Designing a nanobody against a Novosphingobium DUF4286 protein

How does a binder cover greasy side chains when charged ones lie right beside them? Burying hydrocarbon is favorable, but taking water away from a charge is costly unless a polar partner replaces it. Our target, a DUF4286 family protein from an unclassified Novosphingobium, poses this problem on a largely helical surface where methionines sit near glutamates.

The target sequence: MGKFLMVVTSSAREGRDADFNAWYDGTHLNEICALPGVTAGRRFDAIPVTPHPQPAPYLAIYEIEAEDPASVLAEMMRRSEAGEMSMSDAVDAENAKIWMYRQH

The starting nanobody: QVQLVESGGGLVQAGGSLRLSCAASGFTDGIATMAWFRRAPGKEREFVAAIRWSGGITYYADSVKGRFTISRDHAKNTVSLQMNSLRPEDTAVYYCAARLSFWGPPNVPKNYGYWGQGTRVTVSA

The two are predicted to dock like this:
Amino acid sequence: MGKFLMVVTSSAREGRDADFNAWYDGTHLNEICALPGVTAGRRFDAIPVTPHPQPAPYLAIYEIEAEDPASVLAEMMRRSEAGEMSMSDAVDAENAKIWMYRQH
Amino acid sequence: QVQLVESGGGLVQAGGSLRLSCAASGFTDGIATMAWFRRAPGKEREFVAAIRWSGGITYYADSVKGRFTISRDHAKNTVSLQMNSLRPEDTAVYYCAARLSFWGPPNVPKNYGYWGQGTRVTVSA
Repeated sequence: MGKFLMVVTSSAREGRDADFNAWYDGTHLNEICALPGVTAGRRFDAIPVTPHPQPAPYLAIYEIEAEDPASVLAEMMRRSEAGEMSMSDAVDAENAKIWMYRQH
Repeated sequence: QVQLVESGGGLVQAGGSLRLSCAASGFTDGIATMAWFRRAPGKEREFVAAIRWSGGITYYADSVKGRFTISRDHAKNTVSLQMNSLRPEDTAVYYCAARLSFWGPPNVPKNYGYWGQGTRVTVSA
């Protein structure tokens, strides 16, 4: 068993932040946290307090305990593609990005 | 910068075969899924096939299952559609599409942000 973070940056389509945040907070965050191996999830807003721009306005960080974090990602992809996770038309899906980090 | 370029369209008799290709360039982020959609004259665009870039899982419309095969070539950054046993109703402009995320079903056009210009396929009776 190892400990990991799944780090997600995302944007709403122009003028759609309220819908995006309502969907994310009301449904999406819980759906991701329901994946086997995900133990917690929290959302954050970008704040411009350093000279380095954030890649997107919204950040979600999920804590993962798993033997293989790729399996957690694969199950998320399977559920999404099978229509087993909610979707929002407020998401700018082309600019969403996901990274995995192992606890040092 | 980002481009999808289809090739391989043409005129073929019913029962024949064609192979379409789509070359992807300018993508700095990893492609998650590539797909083919088609639009027949007077009809709305419909899903044909999709493939995940990683792992190679494939999806097909019922109307093409068993006749069409989607595949990818990592080295050439291309996706191909082998179309066998072609029928007149397969006549359409075929579009290559790509998305950088795996959110949502792969058979929904609005889930794709990048589109080629299309290649015309005509199947004569």

Residues are numbered sequentially along each chain, without an antibody numbering scheme. Every structure here, and the effect of every change, is computed rather than measured. Each round alters the binder's CDR2 or CDR3 loops and is compared with the working design, the best so far.

In CDR3, P105 grazes target S80, E81 and G83, while P106 rests against E81. What does P105H/P106H do?

Result: A large predicted loss, with no reliable binding pose. Proline restricts the backbone, so removing both may loosen the loop.

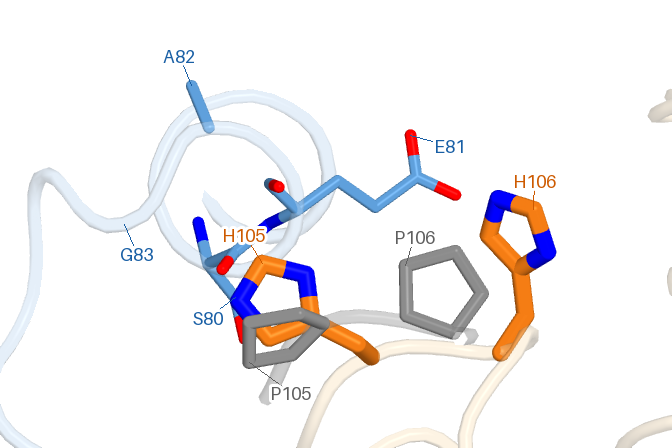
P105H/P106H near target S80, E81 and G83, with old side chains gray, new ones orange and target residues blue. Each close-up shows one of several predicted models, with close polar atoms joined by dashes; the discussion ignores those that don't recur across predictions.

What about P106V, which replaces only the proline lying against target E81?

Result: This is predicted to improve binding and joins the working design. Valine keeps the contact and adds a backbone-to-backbone hydrogen bond with E81, plausibly because it has the amide hydrogen that proline lacks. The gain comes although binder R99 loses its salt bridge to that glutamate.

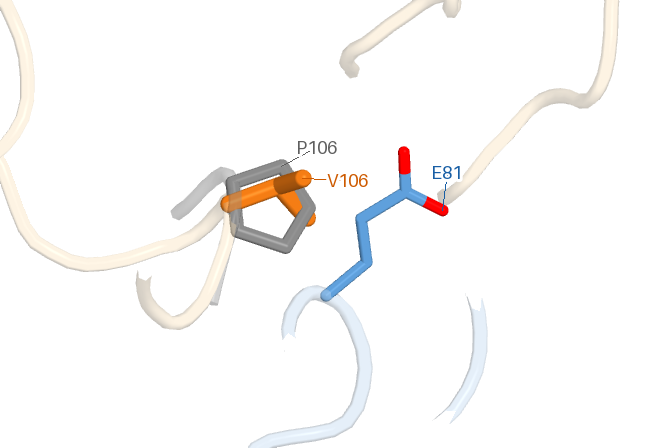
P106V beside target E81.

Binder S101 hydrogen-bonds to the backbone of target A93, W103 lies against target H28, I32, M76, M87 and I98, and the G104 backbone bonds to target S80. How does S101H/W103M/G104Y fare?

Result: It is predicted to impair binding severely, and the nanobody cannot be placed with confidence. Lost ring packing or crowding by the enlarged neighbors could be responsible.

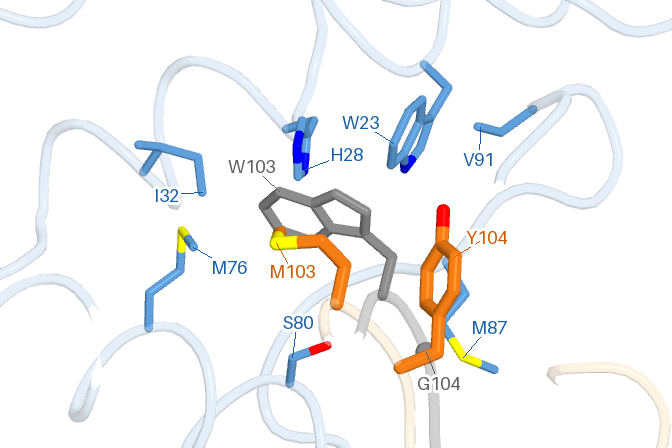
W103M and G104Y among target H28, M76, S80 and M87.

Suppose we make W103F/P105R, changing that same tryptophan and the proline now touching target G83. What follows?

Result: A large predicted loss, without a dependable pose. We cannot separate the smaller ring from the new charge or the missing proline.

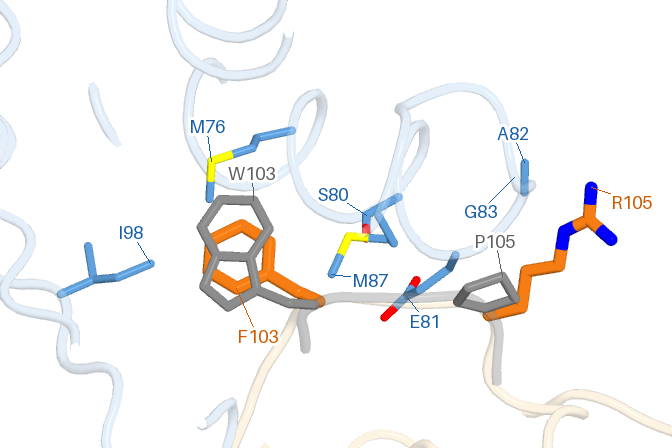
W103F/P105R near target M76, G83, M87 and I98.

CDR3 residues L100 and G113 both just brush target E94. What comes of L100G/G113K?

Result: A predicted gain, and both changes are kept. The G100 backbone hydrogen-bonds to E94, and K113 leans against it. Glycine may let the backbone approach, and lysine may suit the acidic neighbor, but neither is tested alone.

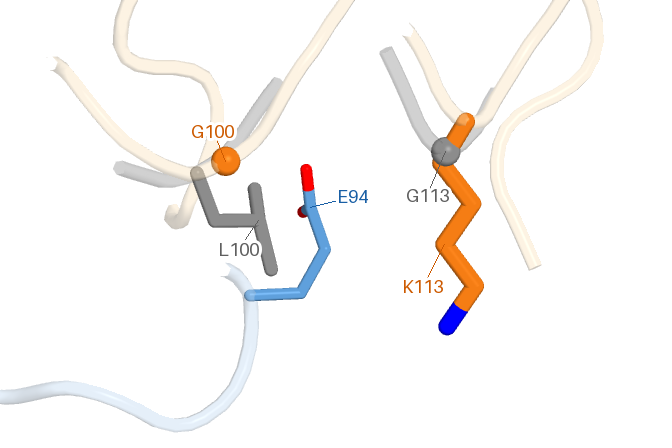
L100G/G113K around target E94.

Over in CDR2, Y59 touches target E81 and hydrogen-bonds to it. What would you expect of Y59V?

Result: The predicted loss is large, and no trustworthy pose emerges. Valine has no hydroxyl, so the glutamate probably loses a useful polar partner.

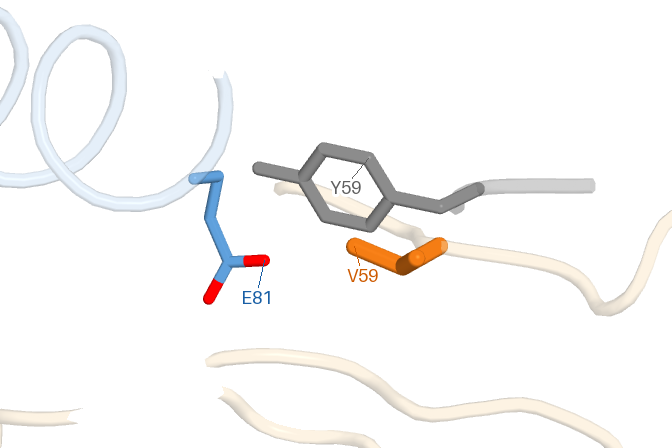
Y59V beside target E81.

Binder F102 contacts target M76, M77 and I98 and bonds through its backbone to S80, while W103 meets target H28, I32, M76 and M87. Where does F102L/W103G take us?

Result: To a large predicted loss, with the placement uncertain. Removing both rings likely strips away much of the hydrophobic contact.

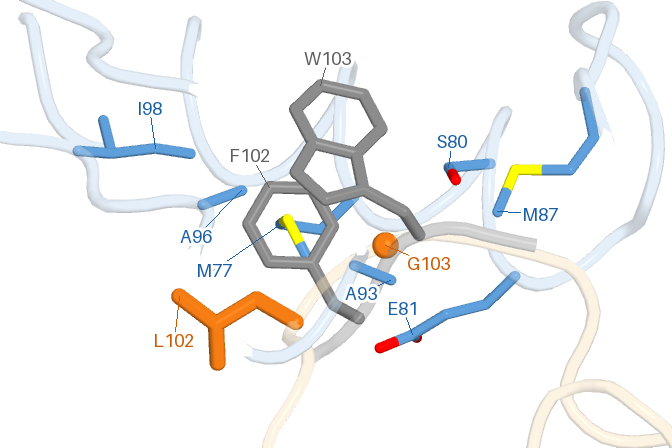
F102L/W103G near target M77, M87 and I98.

Three binder residues converge on target E81: R52 of CDR2 by a salt bridge, Y59 by a hydrogen bond and V106 through its backbone. R52 also touches target M77. What happens with R52F/Y59T/V106R?

Result: The trio is predicted to improve binding and is carried forward. F52 covers target L73 and M77, T59 keeps a hydrogen bond to E81, and R106 supplies the salt bridge while retaining a backbone bond and touching M77. The pose shifts, bringing binder I57 onto target A70, L73 and A74 and breaking the G100 bond to target E94. The changes may work together, with CDR2 covering more nonpolar surface as CDR3 takes over the charge pairing.

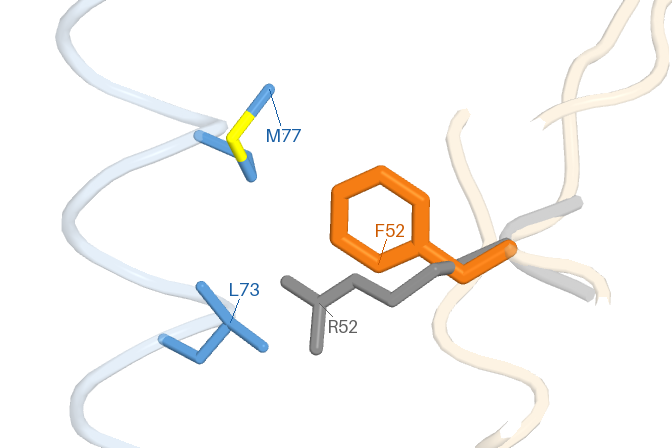
R52F by target L73 and M77, with the old binder laid onto the new pose.

Now W103 sits among target W23, H28, M87, V91 and A93, T59 bonds to target E81, and S54 in CDR2 has no consistent partner. What of S54I/T59Y/W103G?

Result: A large predicted loss leaves no credible pose. Deleting the tryptophan side chain is the likeliest cause, though the other changes may contribute.

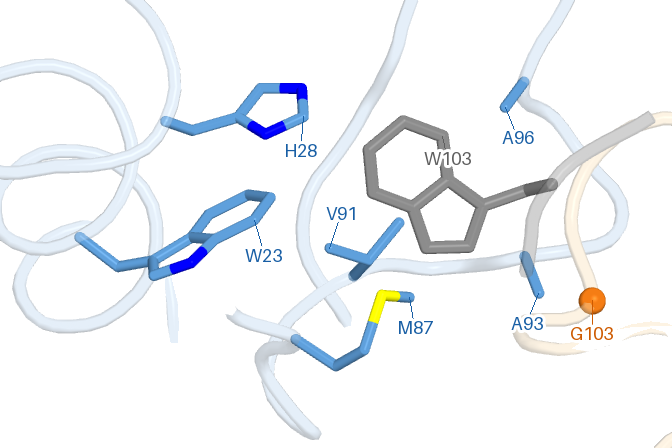
W103G among target W23, H28, M87 and V91, with the variant laid onto the earlier pose.

Next to that tryptophan, F102 now rests on target M76, A96, K97 and I98. How would F102P/W103R behave?

Result: The pair is predicted to impair binding sharply, and its position is unresolved. Proline may distort the loop, while arginine would bring charge to a mostly nonpolar patch.

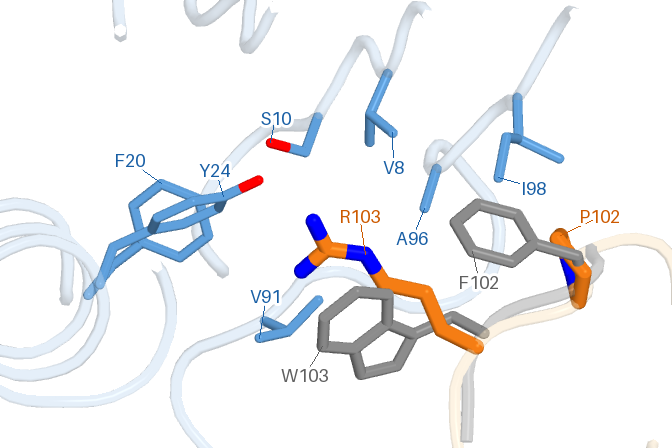
F102P/W103R near target V8, V91, A96 and I98, with the variant laid onto the earlier pose.

What if F102L alone alters the side chain facing target M76, A96, K97 and I98?

Result: Again the predicted loss is large. Leucine retains only the I98 contact, suggesting that being hydrophobic is insufficient here without the ring's reach and flat face.

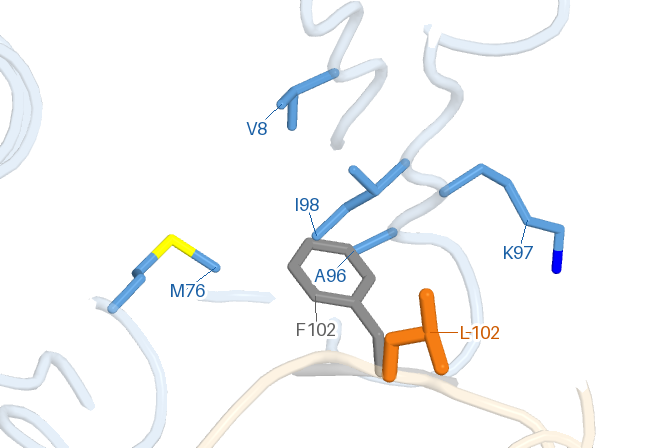
F102L against target M76, A96, K97 and I98.

Binder S101 still hydrogen-bonds to the backbone of target A93. What is your guess for S101I?

Result: It is predicted to impair binding greatly. Isoleucine contacts target A96 and I98, but the serine's bond is gone and the pose moves, separating binder T59 from target E81 and binder I57 from target A70. The added packing apparently cannot repay those losses.

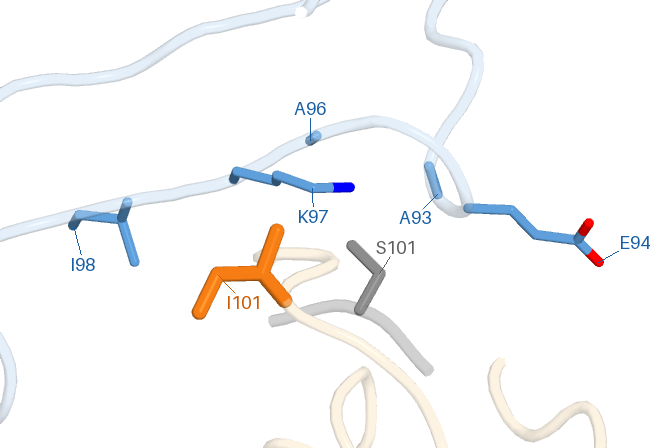
S101I near target A93, A96 and I98.

Binder R106 forms a salt bridge with target E81, N107 hydrogen-bonds to that glutamate's backbone, and F102 reaches from target M76 to I98. How does F102L/R106V/N107S compare?

Result: A large predicted loss, with no settled pose. F102L was damaging alone, so this says little about the other two changes.

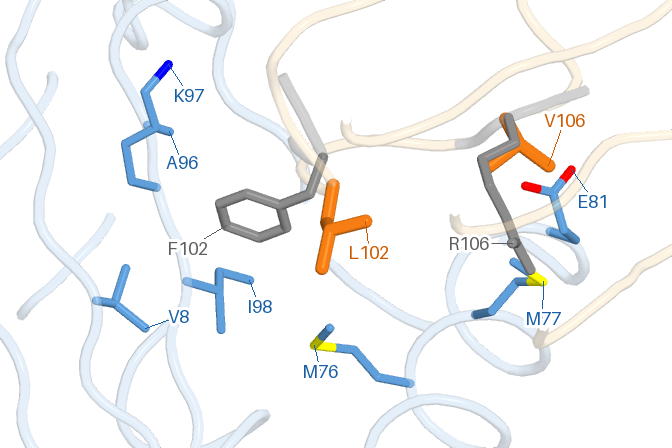
F102L and R106V near target M76, M77, E81 and I98.

And N107F by itself, at the residue that touches target E81 and bonds to its backbone?

Result: This brings a large predicted loss. The ring still touches E81 but cannot make the hydrogen bond, and binder T59 loses its own bond there too. Contact alone seems a poor substitute for these polar links.

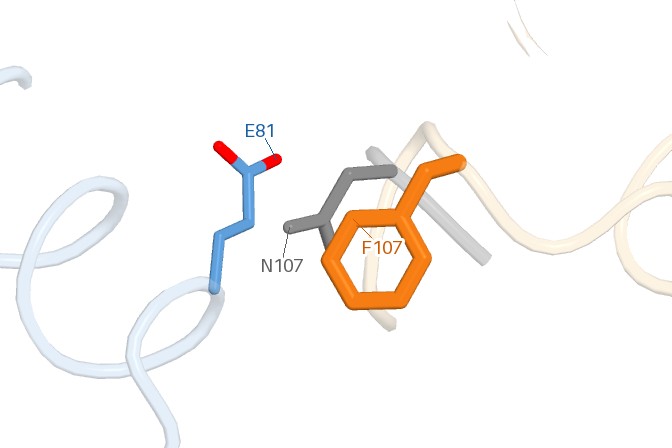
N107F beside target E81.

Return to W103, lodged against target W23, H28, M87, V91 and A93. What does W103Y do?

Result: Predicted binding is essentially unchanged, and the working design keeps tryptophan. Tyrosine gives up H28, holds the other contacts and hydrogen-bonds to the backbone of target S88, which may compensate for its smaller ring.

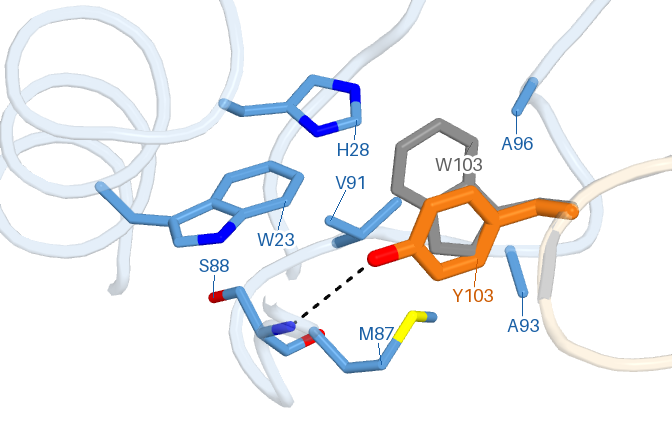
W103Y among target W23, H28, M87, S88 and V91.

Binder G104 skims target M77, S80 and M87, between F102 on its hydrophobic patch and R106 on target E81. What should F102L/G104Q/R106N give?

Result: It is predicted to impair binding heavily, and no convincing complex appears. F102L could account for that, although asparagine also cannot form a salt bridge.

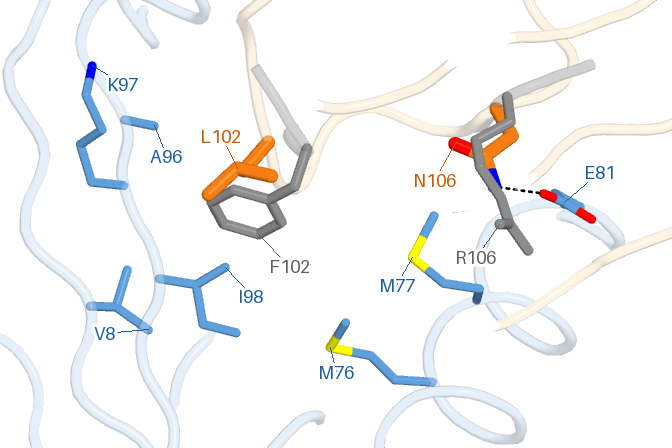
F102L and R106N near target M76, M77, E81 and I98.

Binder F52 covers target L73 and M77, G104 makes only those glancing contacts, and P105 meets target E81 and M87. How about F52Y/G104F/P105Y?

Result: A large predicted loss, despite new contacts. F104 reaches target H28, M76 and I98, and Y105 makes hydrogen bonds with target S80 and S86. However, the pose shifts, Y52 keeps only M77, and binder I57 leaves target A70, L73 and A74. The bulkier CDR3 may pry CDR2 away.

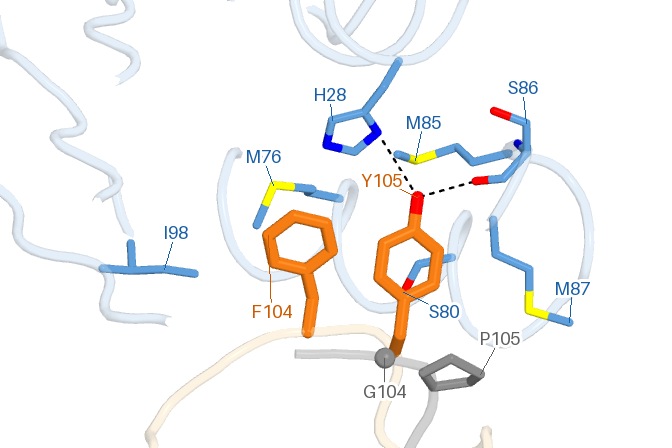
G104F and P105Y among target H28, M76, S80, S86 and M87.

With N107 bonded to the backbone of target E81 and K113 now scarcely reaching target E94, what follows from N107R/K113Q?

Result: The predicted loss is large, with no reliable pose to inspect. Disrupting the asparagine's bond would fit the N107F outcome, but K113Q may share the blame.

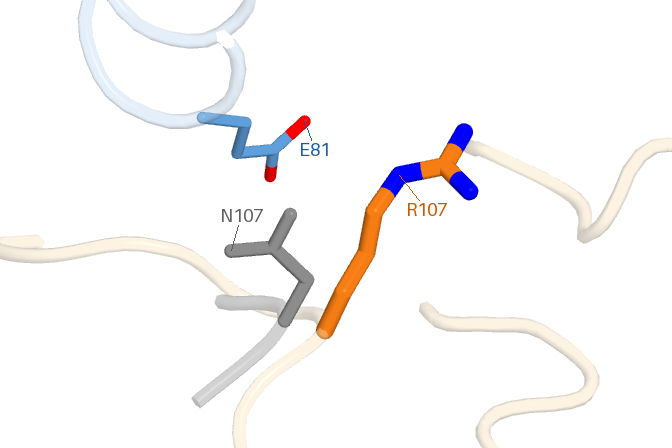
N107R beside target E81.

The best design overall carries R52F/Y59T/L100G/P106R/G113K, a large predicted gain over the start, with a confidently modelled interface.

Its sequence: QVQLVESGGGLVQAGGSLRLSCAASGFTDGIATMAWFRRAPGKEREFVAAIFWSGGITTYADSVKGRFTISRDHAKNTVSLQMNSLRPEDTAVYYCAARGSFWGPRNVPKNYKYWGQGTRVTVSA

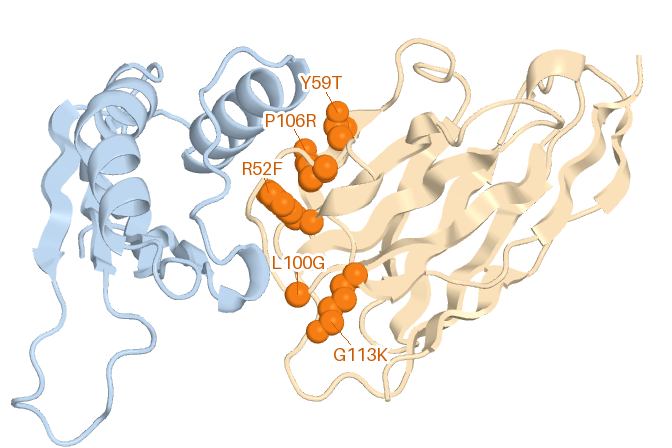
The final complex, with the target pale blue, the binder pale orange and side chains that differ from the start as orange spheres.

So what does this target want? The predictions favor two aromatic side chains in CDR3: phenylalanine at 102, across target M76, A96, K97 and I98, and tryptophan or tyrosine at 103, against target W23, M87, V91 and A93. In CDR2, the favored design lays hydrophobic F52 and I57 along the target helix bearing A70, L73, A74 and M77.

Around this nonpolar contact, the predictions favor well-placed polar partners. Target E81 receives a hydroxyl from binder position 59, a salt bridge from R106 and a hydrogen bond to its backbone from N107, while the small S101 bonds to the backbone of target A93. F52, T59 and R106 are supported as a set, as are G100 and K113.

The predictions argue against leucine at 102, against trading the hydrogen-bonding side chains at 59, 101 or 107 for hydrocarbon and, less certainly because those changes came in groups, against bulk at 104 and 105. A new contact has to be weighed against the ones it displaces.